# Fitting a minibinder to the src-1 SH2 domain

The surface this binder covers lies on the SH2 domain of the tyrosine protein-kinase src-1 from Caenorhabditis elegans. It runs from strands bearing lysines and a tyrosine onto loops that present arginines, threonines and a small hydrophobic patch. The 85-residue minibinder meets it with its first helix, third helix and C-terminal tail. All structures and binding outcomes here are computed predictions, not laboratory measurements.

Target sequence: WYAGKIPRNRAERLVLSSHLPKGTFLIREREADTREFALTIRDTDDQRNGGTVKHYKIKRLDHDQGYFITTRRTFRSLQELVRYYSDVPDGLCCQLTFPA

Starting binder: SLEEERIYREYVRRYRLIREMLMEAAEEMREKGKTESENMRELKRVVKEIERLISSGNRDLRRLKRLLNKANDLTLKVQREYGAD

Computed backbone of the complex, before any changes:
């Protein structure tokens, strides 16, 4: 699921590939800020303009102590973040289901 | 109790992180020349209420939890409205 440094529009194309389920996802490095990550998720419930893919900033805690999307849960690693949101959406558009 | 104190300290920590996220979103709004959205106004109100409770020493953990959850949901909406990506 880790796509490295790819542009947002390429991430959207990857998660929108044919025959992939709702909740197909990847994590990428943001081009504008090398210390930030983004979670890109396929959201097939939204057939309106611009609503088929959602992007979430993955923030870092000071001193490399971890990661978070919302303050409800912080994680020591991106692997723990993926495991958590695979079990519960917890404010995201859906659960993470399939690595792009 | 010791557990209640631990939970309260965790809620204060979450509030500080949310405040930083609000400041970042507000700067992005200003940089992009966008007007303040309803979600941004509501997020500011919720953050101010949390700050008021903490500064007054009010340890209503249930209310803090409710407000923190609301603030977290609003941060996701605000980031989508003002984020570059």
């Amino acid at each position: 699921w880790y796509a490295g440094k790819i542009p947002r529009n390429r991430a959207e194309r990857l998660v929108l590939s044919s025959h992939l389920p709702k909740g197909t996802f990847l994590i990428r490095e943001r081009e504008a800020d090398t210390r930030e990550f983004a979670l890109t998720i396929r959201d097939t419930d939204d057939q309106r303009n611009g609503g088929t893919v959602k992007h979430y900033k993955i923030k870092r805690l000071d001193h490399d102590q971890g990661y978070f999307i919302t303050t409800r849960r912080t994680f020591r690693s991106l692997q723990e973040l993926v495991r958590y949101y695979s079990d519960v959406p917890d404010g995201l558009c859906c659960q993470l289901t399939f690595p792009a | 109790s010791l557990e209640e104190e631990r939970i309260y300290r965790e809620y204060v920590r979450r509030y500080r992180l949310i405040r930083e996220m609000l400041m970042e979103a507000a700067e992005e709004m200003r940089e992009k020349g966008k007007t303040e959205s309803e979600n941004m106004r509501e997020l500011k109100r919720v953050v101010k209420e949390i700050e008021r409770l903490i500064s007054s020493g009010n340890r209503d953990l249930r209310r803090l939890k409710r407000l923190l959850n609301k603030a977290n949901d609003l941060t996701l909406k605000v980031q989508r409205e003002y984020g570059a990506d």

Each variant makes one or more swaps in the best design so far, and its swaps are carried forward only if it improves on that design.

## 1. E24L

With E24L in place, predicted binding is far weaker than for the starting design. The binder's Glu24, in helix 1, forms salt bridges with target Lys57 and Lys59, despite lying near the target's Glu36. Leucine cannot pair with lysine, which may explain the loss, but this variant has no reliable bound structure to inspect.

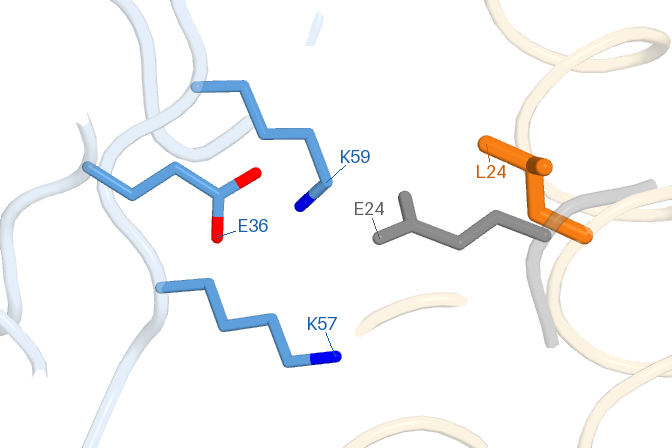
E24L near target Glu36, Lys57 and Lys59, with the old side chain gray, the new one orange and target residues blue. Throughout, dashed lines are the polar contacts of just the one model drawn; the text follows the consensus of the predictions, so the two can differ.

## 2. L17V and D73Q

Together, L17V and D73Q decrease the binder's predicted affinity. Its Leu17 rests against target Leu61, Phe68 and Thr71, while its Asp73, in helix 3, pairs with target Arg72. Shorter reach or lost charge could be responsible, though the variant's placement is uncertain.

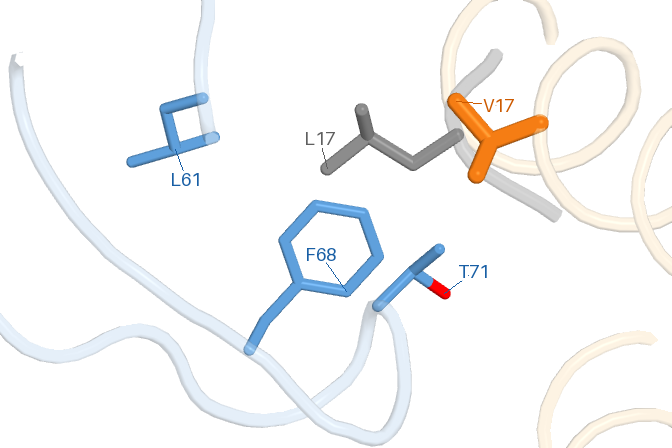
L17V beside target Leu61, Phe68 and Thr71.

## 3. L17I

The computed outcome of L17I is no real change in binding. Isoleucine keeps contact with target Phe68 and Thr71 but lets go of Leu61, suggesting that this edge of the patch is dispensable. The binder retains Leu17.

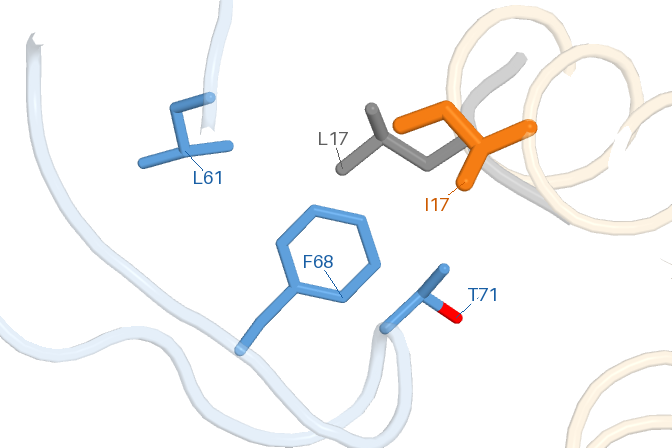
L17I beside target Leu61, Phe68 and Thr71.

## 4. N72D

With N72D in place, predicted binding is far stronger, making this the best design so far. The binder's Asn72, in helix 3, lies against target Thr70, Thr71 and Arg72 and hydrogen-bonds to Thr71. Aspartate preserves the threonine contacts, though it no longer packs against the arginine. Elsewhere, binder Arg14 gains a hydrogen bond to target Thr71, and binder Glu24 loses its bridge to target Lys57.

Aspartate is nearly the same shape as asparagine but negatively charged. It probably suits this loop by accepting hydrogen bonds more strongly in a positive neighborhood, although it forms no salt bridge here.

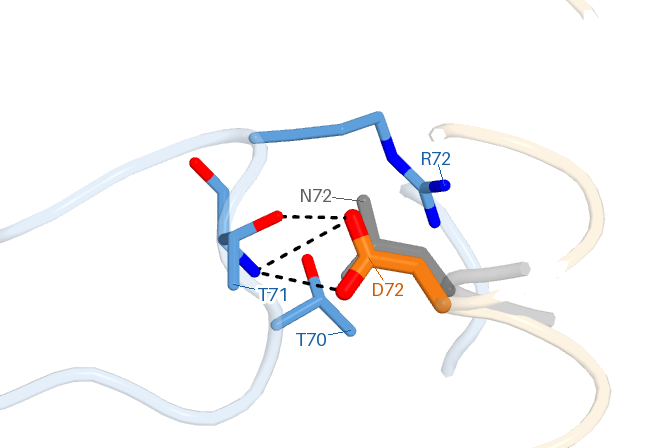
N72D against target Thr70, Thr71 and Arg72.

## 5. R14Q, L17I, I18T and E24V

Combining R14Q, L17I, I18T and E24V sharply decreases modelled affinity. Binder Gln14 still touches target Thr71 but lacks arginine's hydrogen bond to it and contact with target Arg72. Binder Ile17 loses target Leu61, and binder Thr18 only grazes Thr71. Valine at binder position 24 gives up the bridge to target Lys59. New salt bridges elsewhere apparently cannot offset this loosening of helix 1. Since L17I alone is neutral in variant 3, the other swaps are likelier causes.

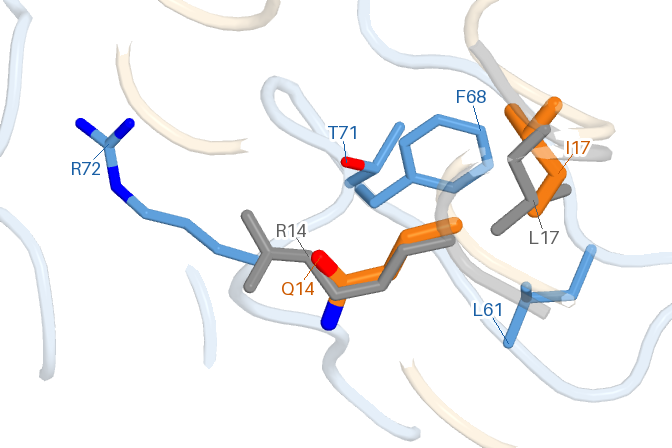
L17I and R14Q with target Leu61, Phe68, Thr71 and Arg72.

## 6. M21W and E28Y

The predicted outcome of M21W with E28Y is a loss of binding. In helix 1, binder Met21 lies against target Lys59 and Phe68, whereas tryptophan reaches only the lysine. Binder Glu28 pairs with target Lys57, whereas tyrosine finds no lasting partner. Either loss could matter, and larger side chains bring no extra contact here.

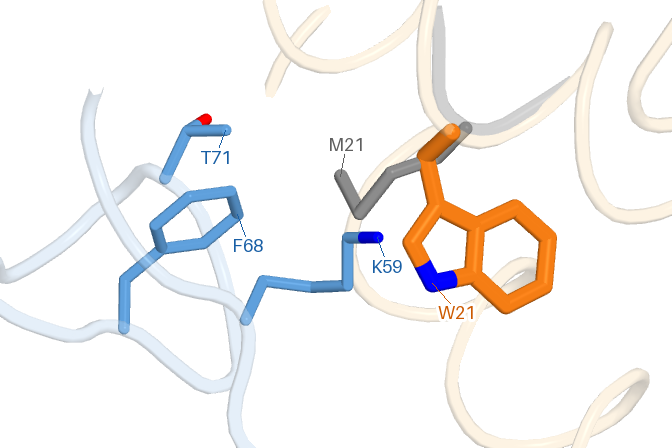
M21W near target Lys59, Phe68 and Thr71.

## 7. D72N, D73Y, L76R and D85W

With D72N, D73Y, L76R and D85W in place, computed binding is far weaker than for the best design so far. The swaps remove both helix 3 acids beside the target's Thr71 and Arg72. They also put a positive charge where binder Leu76 meets target Tyr56 and Thr70, and a bulky ring where the backbone of binder Asp85 bonds to target Arg30. A poorer charge match is plausible, but no dependable bound arrangement emerges to support it.

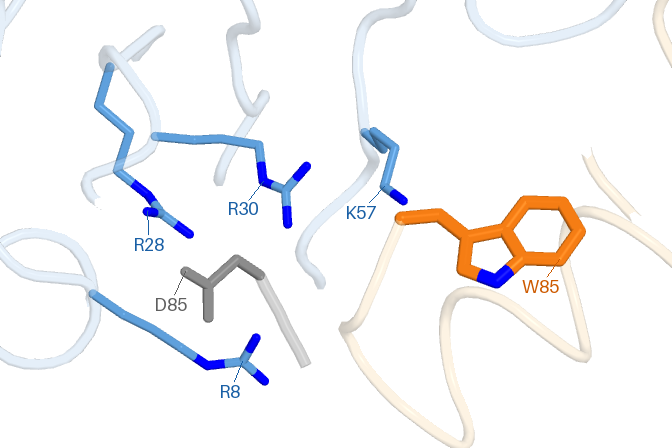
D85W, with the variant laid onto the earlier design's pose, near target Arg8, Arg28, Arg30 and Lys57.

## 8. M21Y and R80K

The M21Y and R80K pair greatly decreases predicted affinity. Binder Tyr21 loses methionine's contacts with target Lys59 and Phe68. In helix 3, binder Lys80 settles against target Lys54, which arginine only brushes. Neither swap is isolated, but as in variant 6, a rigid ring may fit poorly where flexible methionine fits well.

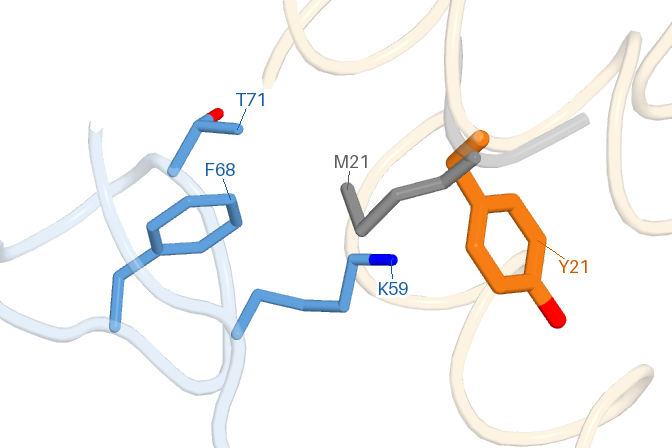
M21Y near target Lys59, Phe68 and Thr71.

## 9. D73P

The modelled outcome of D73P is a large loss of binding. The salt bridge from binder Asp73 to target Arg72 disappears, and proline makes no stable contact. Proline also lacks the backbone NH that a helix needs, so helix disruption may contribute alongside the lost charge.

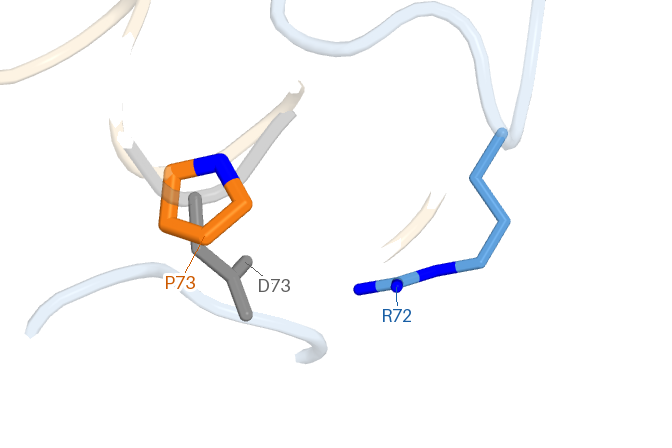
D73P beside target Arg72.

## 10. E4R, R80Q, A84V and D85Q

With E4R, R80Q, A84V and D85Q in place, predicted binding is stronger, and all four join N72D in the best design so far. Binder Gln80 replaces arginine's glancing contacts with a hydrogen bond to the backbone of target His55. In the tail, Val84 keeps alanine's backbone bond to target Arg8, adds another to target Arg28, and nestles against target His55 and Lys57. The backbone of binder residue 85 switches from target Arg30 to Arg28 and Glu31.

Binder Glu24 also regains target Lys57, while binder position 4 stays off the interface. A better-seated C-terminal end is a reasonable explanation, but no single swap can take the credit.

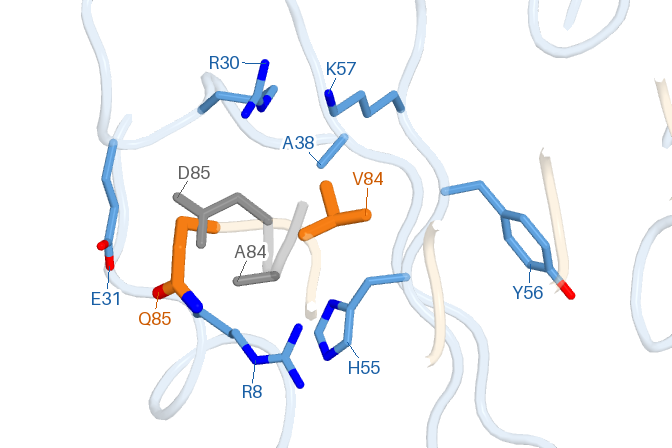
A84V and D85Q among target Arg8, Arg30, Glu31, Ala38, His55, Tyr56 and Lys57.

## 11. E51R

The E51R swap leaves computed affinity essentially unaltered. This position in the binder's second helix has no regular contact with the target before or after, which probably explains why a charge reversal is tolerated.

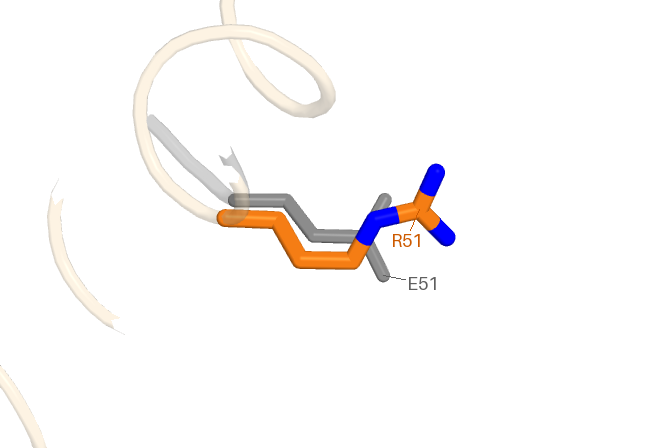
E51R, with no target residue close enough to draw.

## 12. L2A and R13E

The expected outcome of L2A with R13E is no real change in binding. In helix 1, binder position 2 remains off the interface, and position 13 gives up only a faint touch on target Leu61. Neither swap is adopted here.

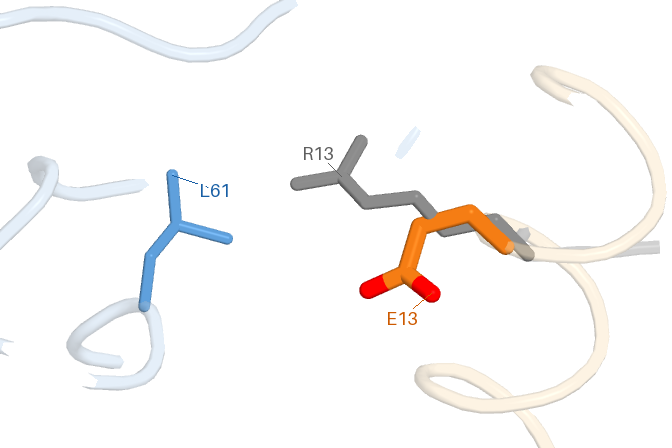
R13E near target Leu61.

## 13. I18R, E28K, D73V and Q79A

With I18R, E28K, D73V and Q79A in place, modelled binding is far weaker. Beforehand, binder Ile18 rests on target Thr71, binder Glu28 and Asp73 pair with target Lys57 and Arg72 respectively, and binder Gln79 skims that lysine. The variant cannot be placed with confidence, but removing acids and adding bases probably works against so positive a surface.

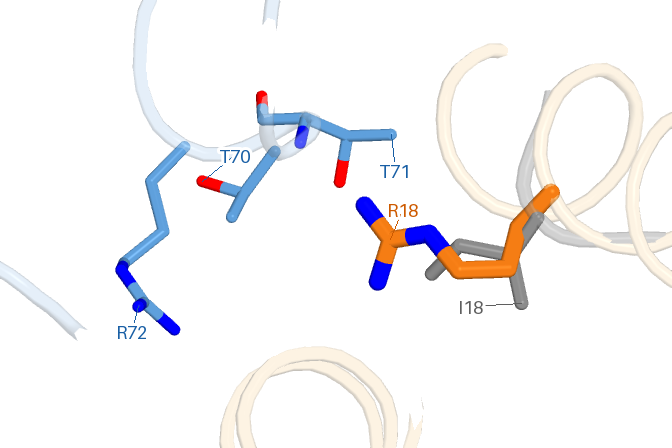
I18R, with the variant laid onto the earlier design's pose, near target Thr70, Thr71 and Arg72.

## 14. E27R

The E27R swap does not appreciably alter predicted affinity. Binder position 27 lies in helix 1 near the salt-bridging Glu24 and Glu28, yet neither side chain there engages the target. Charge seems to matter chiefly where it has a partner.

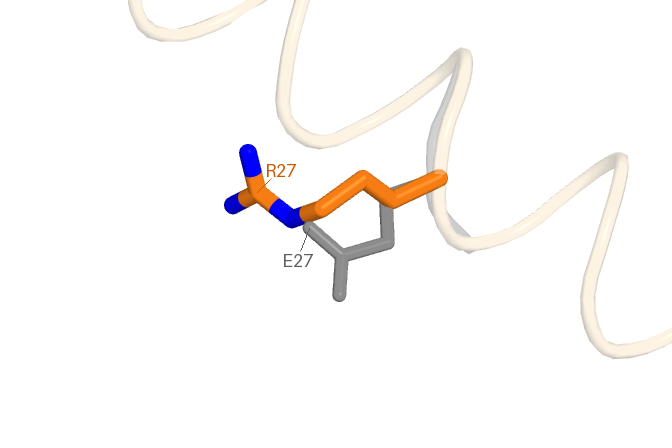
E27R, with no target residue near enough to show.

## 15. T35G and S56A

The computed outcome of T35G with S56A is essentially unchanged binding. The swaps fall in a binder loop and helix 2, respectively, and neither position holds a target contact before or after.

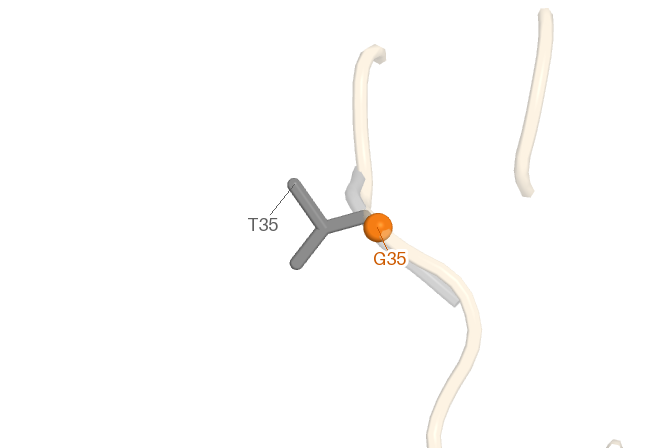
T35G, with no target residue within drawing range.

## 16. Q79I and Q85V

With Q79I and Q85V in place, predicted binding is weaker. Binder Ile79 loses glutamine's light contact with target Lys57, and the tail rearranges. Binder Val85 now lies against target Ala38, His55, Tyr56 and Lys57, its backbone bonding to target Arg8 and Arg28. Binder Val84 loses those arginines and the histidine, bonding to target Arg30 instead. The two valines may be competing for one site.

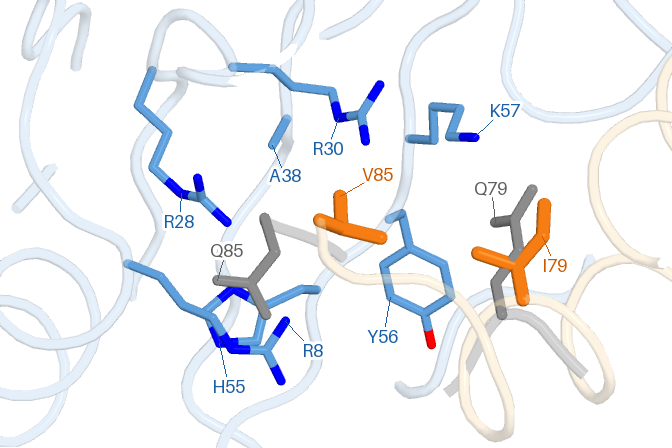
Q85V and Q79I with target Arg8, Arg28, Arg30, Ala38, His55, Tyr56 and Lys57.

## 17. R13E and E81D

Together, R13E and E81D increase predicted affinity, and both enter the best design so far. Binder position 13 loses its faint touch on target Leu61, and position 81, in helix 3, has no stable target contact with either acid. Binder Gln79 gains a hydrogen bond to the backbone of target Lys57, but that bond also appears in variants that fare worse, so the contacts do not explain the gain. R13E is neutral alongside L2A, which hints at a role for E81D or the combination.

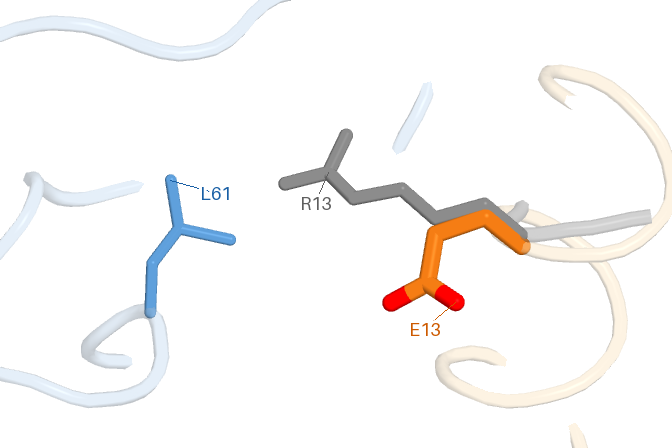
R13E near target Leu61.

## 18. M21Q and Q85D

The modelled outcome of M21Q with Q85D is no real change in binding. Binder Gln21 keeps target Lys59 but loses Phe68. Binder Asp85 keeps the backbone bond to target Arg28 and adds a salt bridge to target Arg30. These effects may cancel, or both may be small.

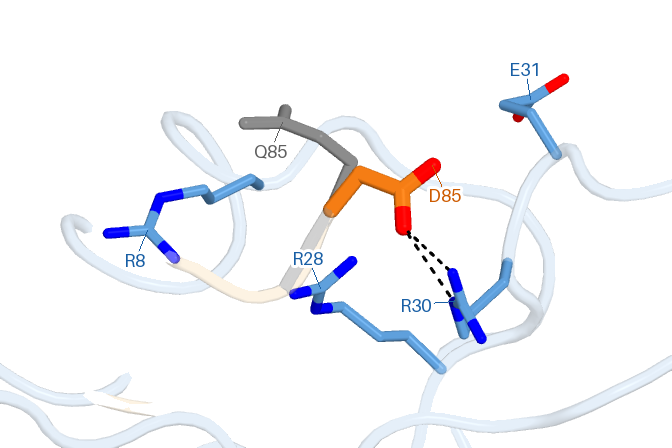
Q85D among target Arg8, Arg28, Arg30 and Glu31.

## 19. I18V and L76K

With I18V and L76K in place, computed binding is weaker. The binder's shorter Val18 scarcely reaches target Thr71. Binder Leu76 covers target Tyr56, Thr70 and Gly91, whereas lysine keeps only the tyrosine and brings its charge near target Arg72. Lost packing and repulsion probably outweigh the salt bridges gained elsewhere.

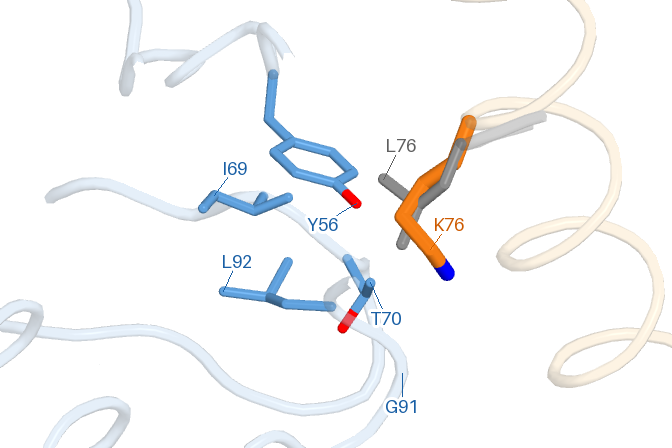
L76K beside target Tyr56, Ile69, Thr70, Gly91 and Leu92.

## The best design and what the target wants

Variant 17 is the best design overall, with predicted binding far stronger than at the start and a confidently modelled interface. It carries E4R, R13E, N72D, R80Q, E81D, A84V and D85Q.

Final binder: SLERERIYREYVERYRLIREMLMEAAEEMREKGKTESENMRELKRVVKEIERLISSGNRDLRRLKRLLNKADDLTLKVQQDYGVQ

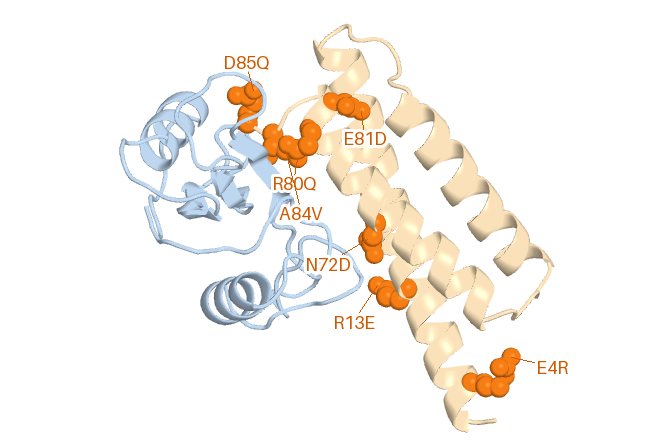
The whole final complex, with the target pale blue, the binder pale orange and side chains that differ from the start as orange spheres.

The predictions favor acids facing this target's basic residues. The clearest case is binder Asp72, on the target loop running from Thr70 to Arg72. Binder Asp73 pairs with that loop's arginine, while binder Glu24 and Glu28 between them engage target Lys57, Lys59 and Arg30.

For packing, they favor medium-sized hydrophobic side chains on the binder: leucine or isoleucine at 17, Ile18 and Met21 across target Phe68 and Thr71, and Leu76 against target Tyr56. Glutamine at binder position 21 is tolerated alongside Q85D. Binder Arg14, Gln79 and Gln80 supply hydrogen bonds, and Val84 seats the tail with its backbone toward target Arg8 and Arg28.

The predictions argue against a hydrophobic residue at binder position 24 or proline at 73. Less certainly, because the swaps come in groups, they also disfavor aromatic rings at 21, positive charge at 18, 28 or 76, and a second tail valine at 85.